Target, a sensor domain-containing diguanylate cyclase from Aeromonas (possibly one domain of it): MNPQGEVTWLWDRGRVVDRDADGKPLRIMGSHIDITQRKAYEQRLAERANSDALTGLLNRQGFGKAFAQQQHDGAGALLFIDLDDFKGINDQLGHACGDQVLQQMAEWLRLIMPGSALCGRYGGDEFVVHLSRGVSSHALAELADALIGRMQSYVPRPGCSQRVGLSIGIALWEGASLSFRQALEVADQAMYEAKARGKRAWHLLRV

Starting binder, a 113-residue nanobody (VHH): DVQLQASGGGSVQAGGSLRLSCVASQNILIFLIMGWYRQVPGSQRERVALILRTSTIYAGSVEGRFTISRDNAKNSIYLQMNNLKPEDSAVYYCRAERSSDYWGQGTQVTVSS

Backbone model:
Amino acid sequence: MNPQGEVTWLWDRGRVVDRDADGKPLRIMGSHIDITQRKAYEQRLAERANSDALTGLLNRQGFGKAFAQQQHDGAGALLFIDLDDFKGINDQLGHACGDQVLQQMAEWLRLIMPGSALCGRYGGDEFVVHLSRGVSSHALAELADALIGRMQSYVPRPGCSQRVGLSIGIALWEGASLSFRQALEVADQAMYEAKARGKRAWHLLRV
Amino acid sequence: DVQLQASGGGSVQAGGSLRLSCVASQNILIFLIMGWYRQVPGSQRERVALILRTSTIYAGSVEGRFTISRDNAKNSIYLQMNNLKPEDSAVYYCRAERSSDYWGQGTQVTVSS
Repeated sequence: MNPQGEVTWLWDRGRVVDRDADGKPLRIMGSHIDITQRKAYEQRLAERANSDALTGLLNRQGFGKAFAQQQHDGAGALLFIDLDDFKGINDQLGHACGDQVLQQMAEWLRLIMPGSALCGRYGGDEFVVHLSRGVSSHALAELADALIGRMQSYVPRPGCSQRVGLSIGIALWEGASLSFRQALEVADQAMYEAKARGKRAWHLLRV
Repeated sequence: DVQLQASGGGSVQAGGSLRLSCVASQNILIFLIMGWYRQVPGSQRERVALILRTSTIYAGSVEGRFTISRDNAKNSIYLQMNNLKPEDSAVYYCRAERSSDYWGQGTQVTVSS
């Protein structure tokens, strides 16, 4: 809605300088270029502050900000995802391989999750996903199963017998909204149950 | 199966206090979540307070006034409700969940202005 704010500022700067035969500003291009470069720089700084450099997903800080901005109707879901035995991958296959696993996880999140989902890397081997629209428990189970299945079939390095699993905790809430901290506490409790059941699994808690 | 018995409701003046109790028929350590919800006729049930393994969650409207707690020896959770307001009037239900969702029968809280 507010490209007018950016256009108005550039317009004001151009009107002060020059006009063509039709009365339209000629110097708008100069001021427009300057504003564009500054806006691009400011955007890159914000992206670095809110994004994970390895995966391109939101980092912990960026995810929390985006989550707070999306909480309007009270219903939602949060997936808290942990890579089972990720330290073993790093220790046995090296950190470059571990980084590739993290990047692959991010690619699957982008592929599998709805376009409206917020996806972030919360920690070293932890990911978070927020769905702000009413999504059924059945749909959440299908999403979780898809992620688990892809990681179970993934071979971190050719000829390697090592596998990475996923444990997923899902918080599903209706009615009054949850803060990110509250949603994460519920999803973490659900993840605890998934791990207690043998990992490579998901558990959903409805609140 | 699991049965939950809620009690402790009643009528109080605004600014007063009540303590709700919920006694489970089984060891409450088996549950992932226990908590309190409330419902006014014609409205949906609303989350009031939850107790998890290591943390608690409160609705914004009750934070600072209500405290959820648990007594494992008595298989009970409690809701201490202080500085009650007329808008806190509702039927309060306790809930427990692990693989199945269990609800108590409810206890009425009425706060007069």

The site lay near the target's C-terminus. It comprised a helical face bearing Q182, E185, V186, Q189, Y192, E193 and R197, a strand running from H203 to V207, and a stretch of strand and loop from W173 to L178. The nanobody met this mixed polar and hydrophobic surface with all three CDRs and framework residue R47. Residues are numbered sequentially along each chain, not by an antibody scheme.

All structures and binding effects described here were predicted by computation, and none was measured. Each mutant was built from and compared with the baseline, meaning the best design up to that point.

## Mutant 1: L50R

Binder L50, in CDR2, rested against target V207. Predicted binding of the L50R variant showed a large loss relative to the baseline, and the substitution was dropped. The mutant could not be placed reliably on the target. A long, charged side chain was probably a poor replacement for leucine beside a hydrophobic valine.

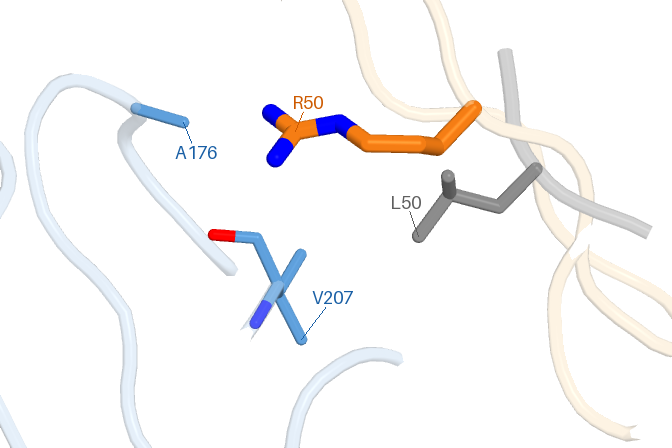
L50R with target A176 and V207, showing the old side chain in gray, the new one in orange and target residues in blue. These views use one predicted model apiece and draw its polar contacts as dashes; only those that persist from model to model count as bonds in the text.

## Mutant 2: S55N

Binder S55, in CDR2, only grazed target E185. With S55N, predicted binding was enhanced, and this mutant became the baseline. N55 made fuller contact with E185, suggesting that the larger polar side chain spanned a gap that serine had left open.

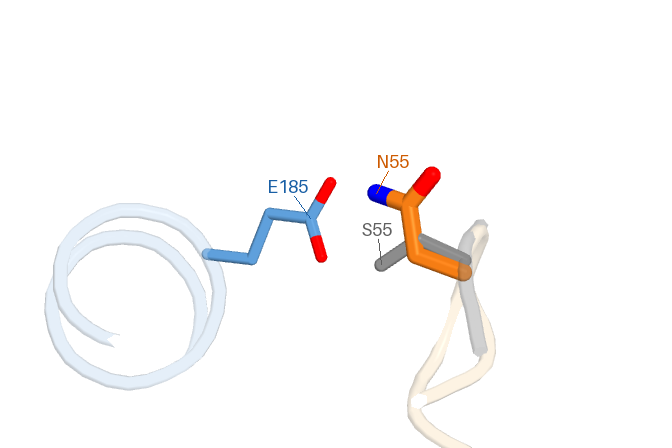
S55N with target E185.

## Mutant 3: L32Y

Binder L32, in CDR1, lay where the target's helix and strand met, touching E193, H203 and L205. Introduced into the binder, L32Y gave a predicted affinity that was severely compromised, so leucine stayed. No dependable model of the complex emerged. The rigid aromatic ring may have been too bulky for the space.

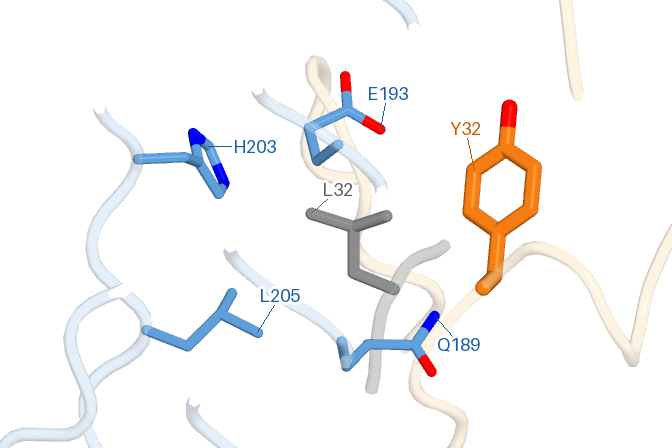
L32Y with target Q189, E193, H203 and L205.

## Mutant 4: R53H

Binder R53, in CDR2, hydrogen-bonded through its backbone to target Q189 and leaned on Y192. The R53H variant was predicted to be neither appreciably stronger nor weaker than the baseline, and it was not adopted. H53 kept the backbone bond and lay against Q189 instead of Y192. One side-chain contact may simply have made up for the other.

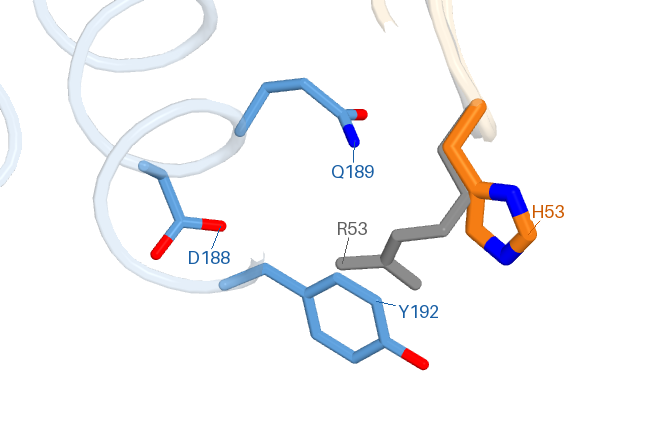
R53H with target D188, Q189 and Y192.

## Mutant 5: Y58W

Binder Y58, in CDR2, made only light contact with target Q182 in this baseline. After the Y58W substitution, the binder's modelled hold on the target was far looser, and tyrosine was retained. The mutant had no well-defined binding position. The faint original contact did not explain so large a loss, although the wider indole ring may not have fitted.

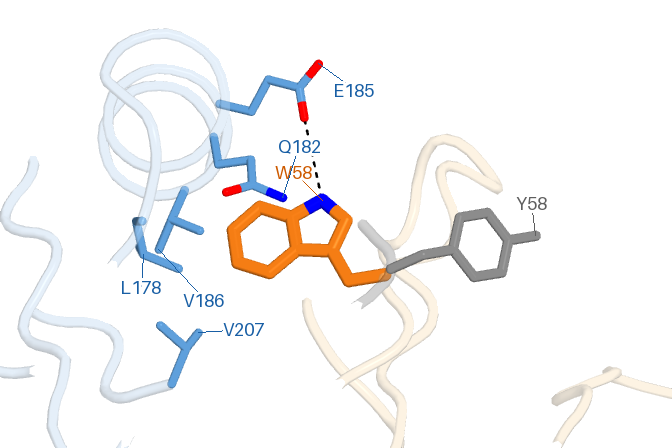
Y58W with target L178, Q182, E185, V186 and V207.

## Mutant 6: L32R

L32R put a positive charge in place of the CDR1 leucine that touched target E193, H203 and L205. The variant lost predicted affinity and was set aside. R32 still touched all three residues, and it added a salt bridge with E193 and a hydrogen bond to H203. The cost of confining a large, charged side chain and stripping away its water probably outweighed those attractive new bonds.

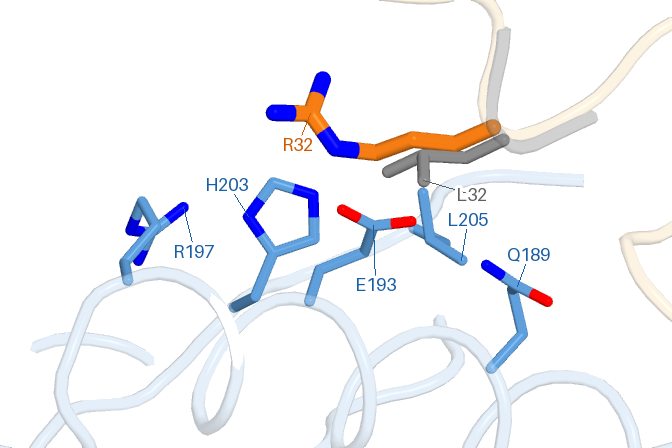
L32R with target Q189, E193, R197, H203 and L205.

## Mutant 7: L32A

L32A trimmed the same leucine, still in contact with target E193, H203 and L205, to a methyl side chain. The computed result for binding was a gain over the baseline, and A32 was carried forward. Alanine kept the contacts with E193 and L205 but no longer reached H203. Taken with the tyrosine and arginine results, this suggested a cramped spot where a small residue let the loop settle more comfortably.

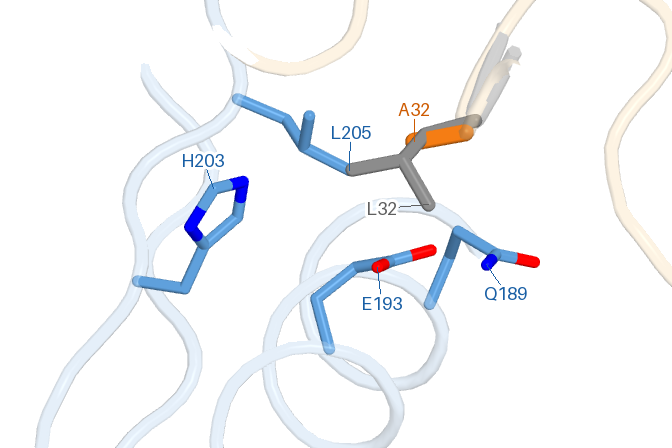
L32A with target Q189, E193, H203 and L205.

## Mutant 8: N55S

Binder N55 lay against target E185, and N55S restored the original serine, now alongside A32. Predicted binding was greatly diminished, so asparagine remained. The modelling did not settle on a bound arrangement. The reversal agreed with the earlier comparison of these two residues: serine seemed too short to engage E185 well, and A32 did not compensate.

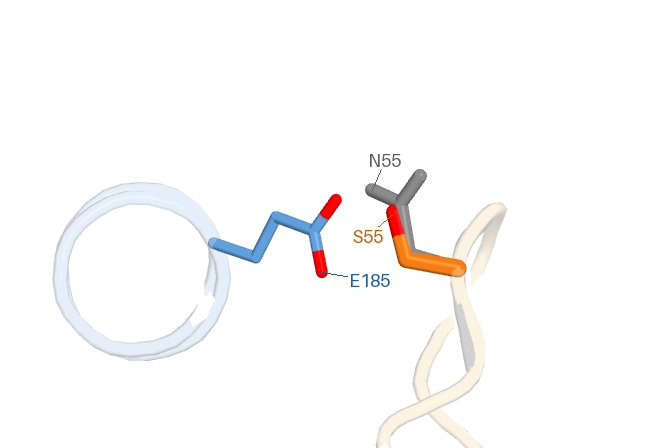
N55S, superimposed on the earlier design's pose, with target E185.

## Mutant 9: N55Q

N55Q added one methylene to the binder's amide side chain beside target E185. It gave a predicted affinity that was compromised, and the baseline stood.

Q55 contacted target R181 and E185, hydrogen-bonding to the backbone of R181 and, through both its side chain and its backbone, to E185. Elsewhere, binder Y58 lost its backbone hydrogen bond to target Q182, and binder R47 traded contact with target L178 for V207. The local bonds may have come at the price of shifting the rest of the interface.

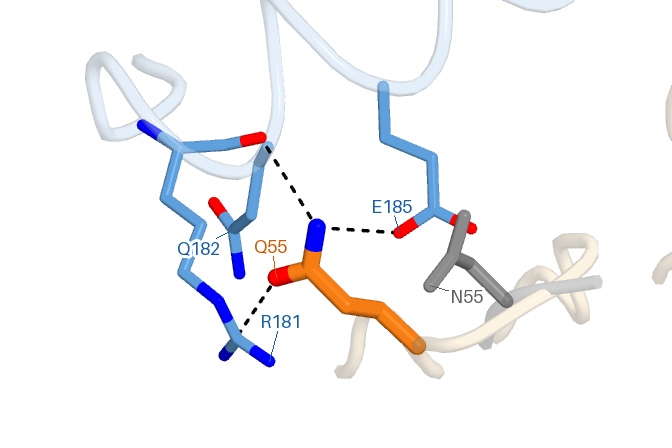
N55Q with target R181, Q182 and E185.

## Mutant 10: L50R

L50R was made again, now in a binder carrying A32 and N55, where L50 still touched target V207. The variant was predicted to be much the weaker binder and was discarded. Once more, no trustworthy complex was obtained. The same result in two backgrounds supported the inference that arginine did not suit this hydrophobic contact.

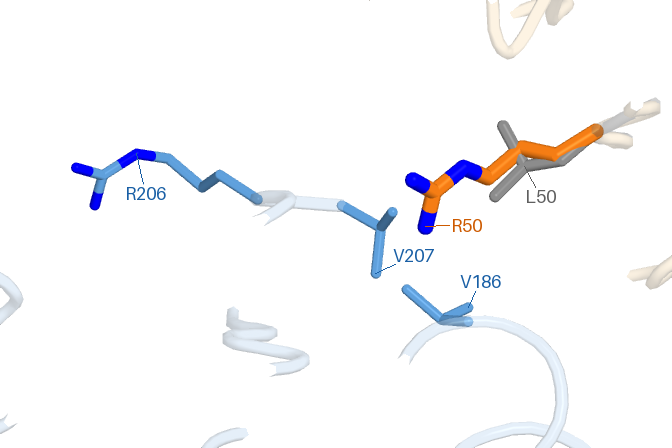
L50R, superimposed on the earlier design's pose, with target V186, R206 and V207.

## Mutant 11: R53Y

R53Y replaced the binder arginine that leaned on target Y192 and bonded through its backbone to Q189. The predicted hold on the target became far looser, and arginine was kept. The mutant's placement was too uncertain for its contacts to be read. Since histidine had been tolerated, the trouble was more likely the size or shape of tyrosine than the loss of charge.

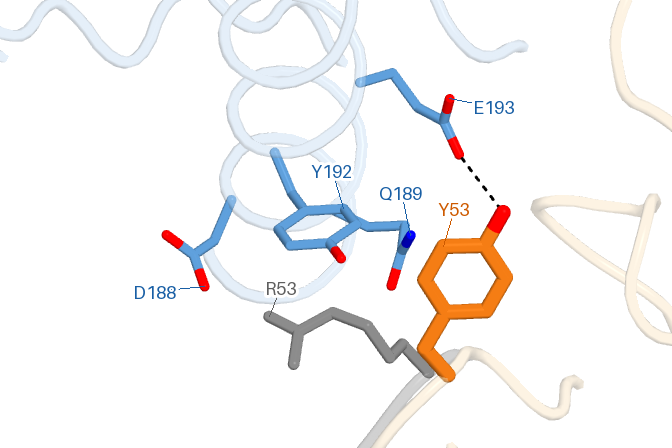
R53Y with target D188, Q189, Y192 and E193.

## Mutant 12: I57T

Binder I57, in CDR2, sat against target Q182. The I57T variant lost a great deal of predicted affinity and was not kept. No convincing bound structure was found. Threonine is branched like isoleucine but smaller and more polar, so it may have removed nonpolar surface needed to cover this part of the target helix.

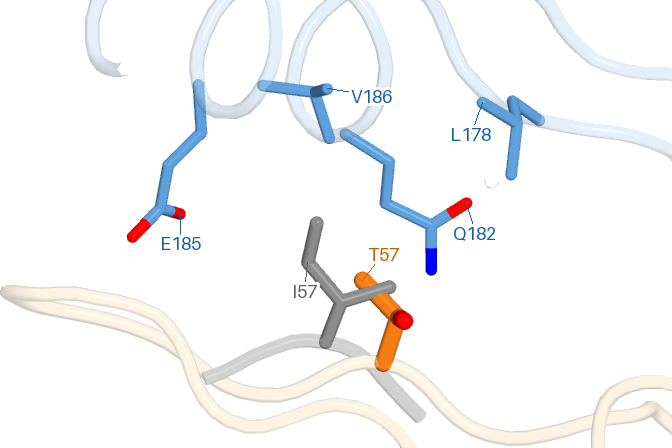
I57T with target L178, Q182, E185 and V186.

## Mutant 13: I33L

Binder I33, in CDR1, contacted L205 on the target strand. For I33L, predicted binding showed a gain, and the mutant became the new baseline. L33 kept the L205 contact, while binder R47 picked up a contact with target V207. Moving the side-chain branch without changing size or hydrophobicity may have seated the nanobody better along the strand.

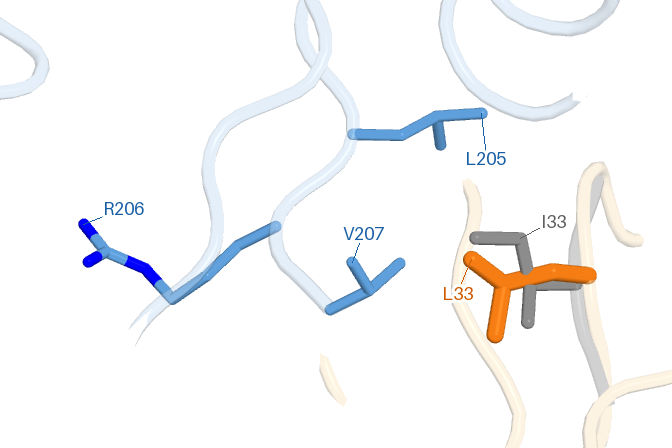
I33L with target L205, R206 and V207.

## Mutant 14: E97Y+S99D+D101E

These three substitutions fell in CDR3, where binder E97 only brushed target L204 and L205, and neither S99 nor D101 had a persistent target contact. With E97Y+S99D+D101E, computed binding was enhanced, and all three entered the baseline.

Y97 hydrogen-bonded to the backbone of target L204 and lay against L205 and R206. D99 came just within reach of target R197 and H203, while E101 made no lasting contact. Tyrosine offered a plausible explanation, with a ring to cover the strand and a hydroxyl able to bond to it, and an acid near R197 might also have helped. None was tested alone, so the gain could be assigned only to the set.

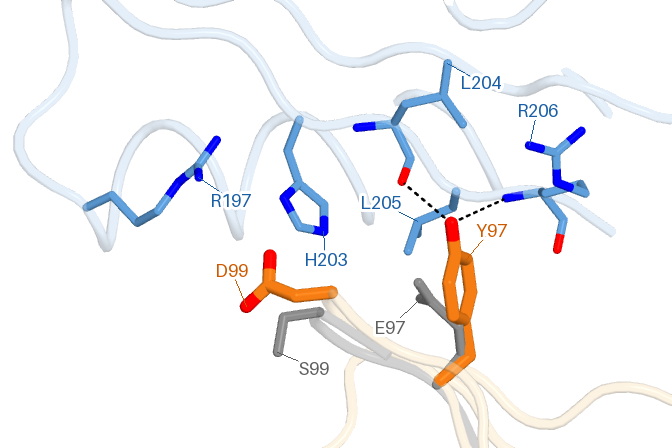
E97Y+S99D with target R197, H203, L204, L205 and R206.

## Mutant 15: R53Y

R53Y was repeated with L33 and the new CDR3 in place. Binder R53 still touched target Y192 and made its backbone bond to Q189. The substitution gave a reduced predicted affinity, and the baseline was unchanged.

This time the contacts could be read: Y53 kept the backbone bond, rested on target Q189 and Y192, and added a hydrogen bond to E193. They did not explain the loss. It was milder than before, but a poor fit for the large ring remained a possible cause in both backgrounds.

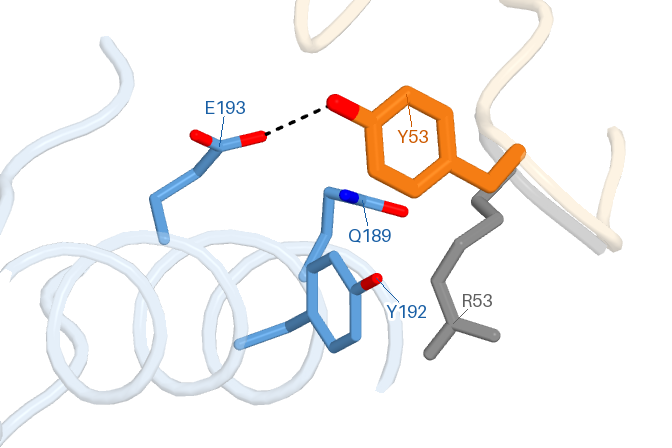
R53Y with target Q189, Y192 and E193.

## Mutant 16: N55H+Y58R+Y97F

In the baseline, binder N55 touched target E185, and the backbone of binder Y58 bonded to target Q182. Binder Y97 bonded to the backbone of target L204 while covering L205 and R206. With N55H+Y58R+Y97F, the modelled hold on the target was far looser, and none of the substitutions was kept.

H55 still touched E185, and R58 retained the backbone bond to Q182. F97, lacking the hydroxyl, kept only the L205 contact. Losing the L204 bond and the R206 contact may have mattered, but either CDR2 substitution could also have caused the decline.

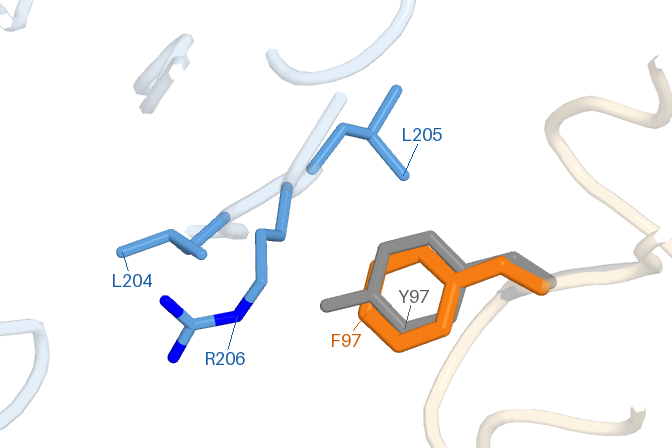
Y97F with target L204, L205 and R206.

## Mutant 17: N55K

N55K placed a positive charge where binder N55 met target E185. The variant roughly kept its predicted affinity, and the baseline retained asparagine. K55 lay against E185, but no salt bridge appeared. Its tolerance suggested that length alone had not been glutamine's problem, and that what counted was reaching E185 without disturbing other contacts.

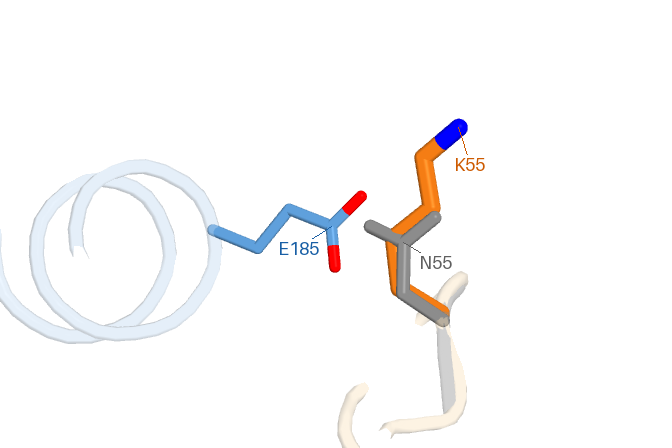
N55K with target E185.

## The final design

The best design overall was mutant 14: DVQLQASGGGSVQAGGSLRLSCVASQNILIFALMGWYRQVPGSQRERVALILRTNTIYAGSVEGRFTISRDNAKNSIYLQMNNLKPEDSAVYYCRAYRDSEYWGQGTQVTVSS

It carried L32A+I33L+S55N+E97Y+S99D+D101E. It was predicted to bind far better than the starting nanobody, and its interface was modelled with confidence.

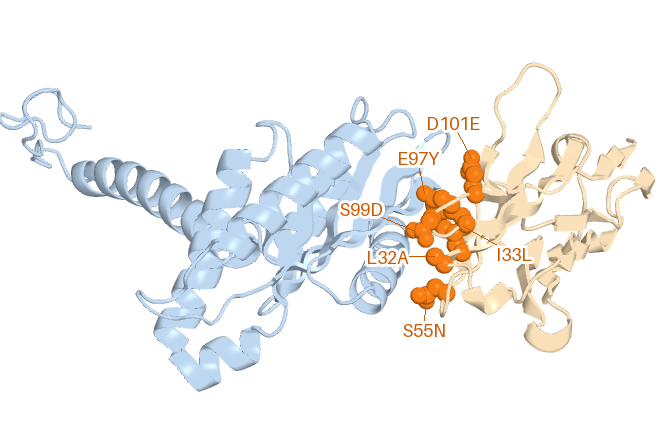
The whole final complex, with the target in pale blue, the binder in pale orange and the side chains that differ from the start as orange spheres.

## What the predictions favored

Along the target strand, the predictions favored closely fitting, largely nonpolar side chains. Binder position 32 did best with a small alanine against target E193 and L205, position 33 with leucine against L205, and position 50 with leucine against V207. Binder Y97 covered target L205 and R206 and bonded to the L204 backbone, although the support for it came only from combined substitutions.

Along the target helix, CDR2 carried much of the interface. The predictions favored asparagine or lysine at binder position 55 beside target E185, arginine or histidine at 53 beside Q189, and isoleucine at 57 and tyrosine at 58 beside Q182.

Several other binder residues made contacts in the final model but were never varied, so their preferences remained unknown. L52 lay against target E185 and V186. R47 bonded to the backbone of target A176 and touched L178 and V207, R95 bonded to the backbone of target R206, and R98 formed a salt bridge with target E193 and a backbone hydrogen bond to H203.

The predictions disfavored bulky residues at binder position 32, arginine at 50, tyrosine at 53, serine or glutamine at 55, threonine at 57 and tryptophan at 58. L32R, N55Q and R53Y each added polar bonds yet lowered predicted binding, so the models appeared to favor a comfortable fit across the whole site over extra bonds at any one position.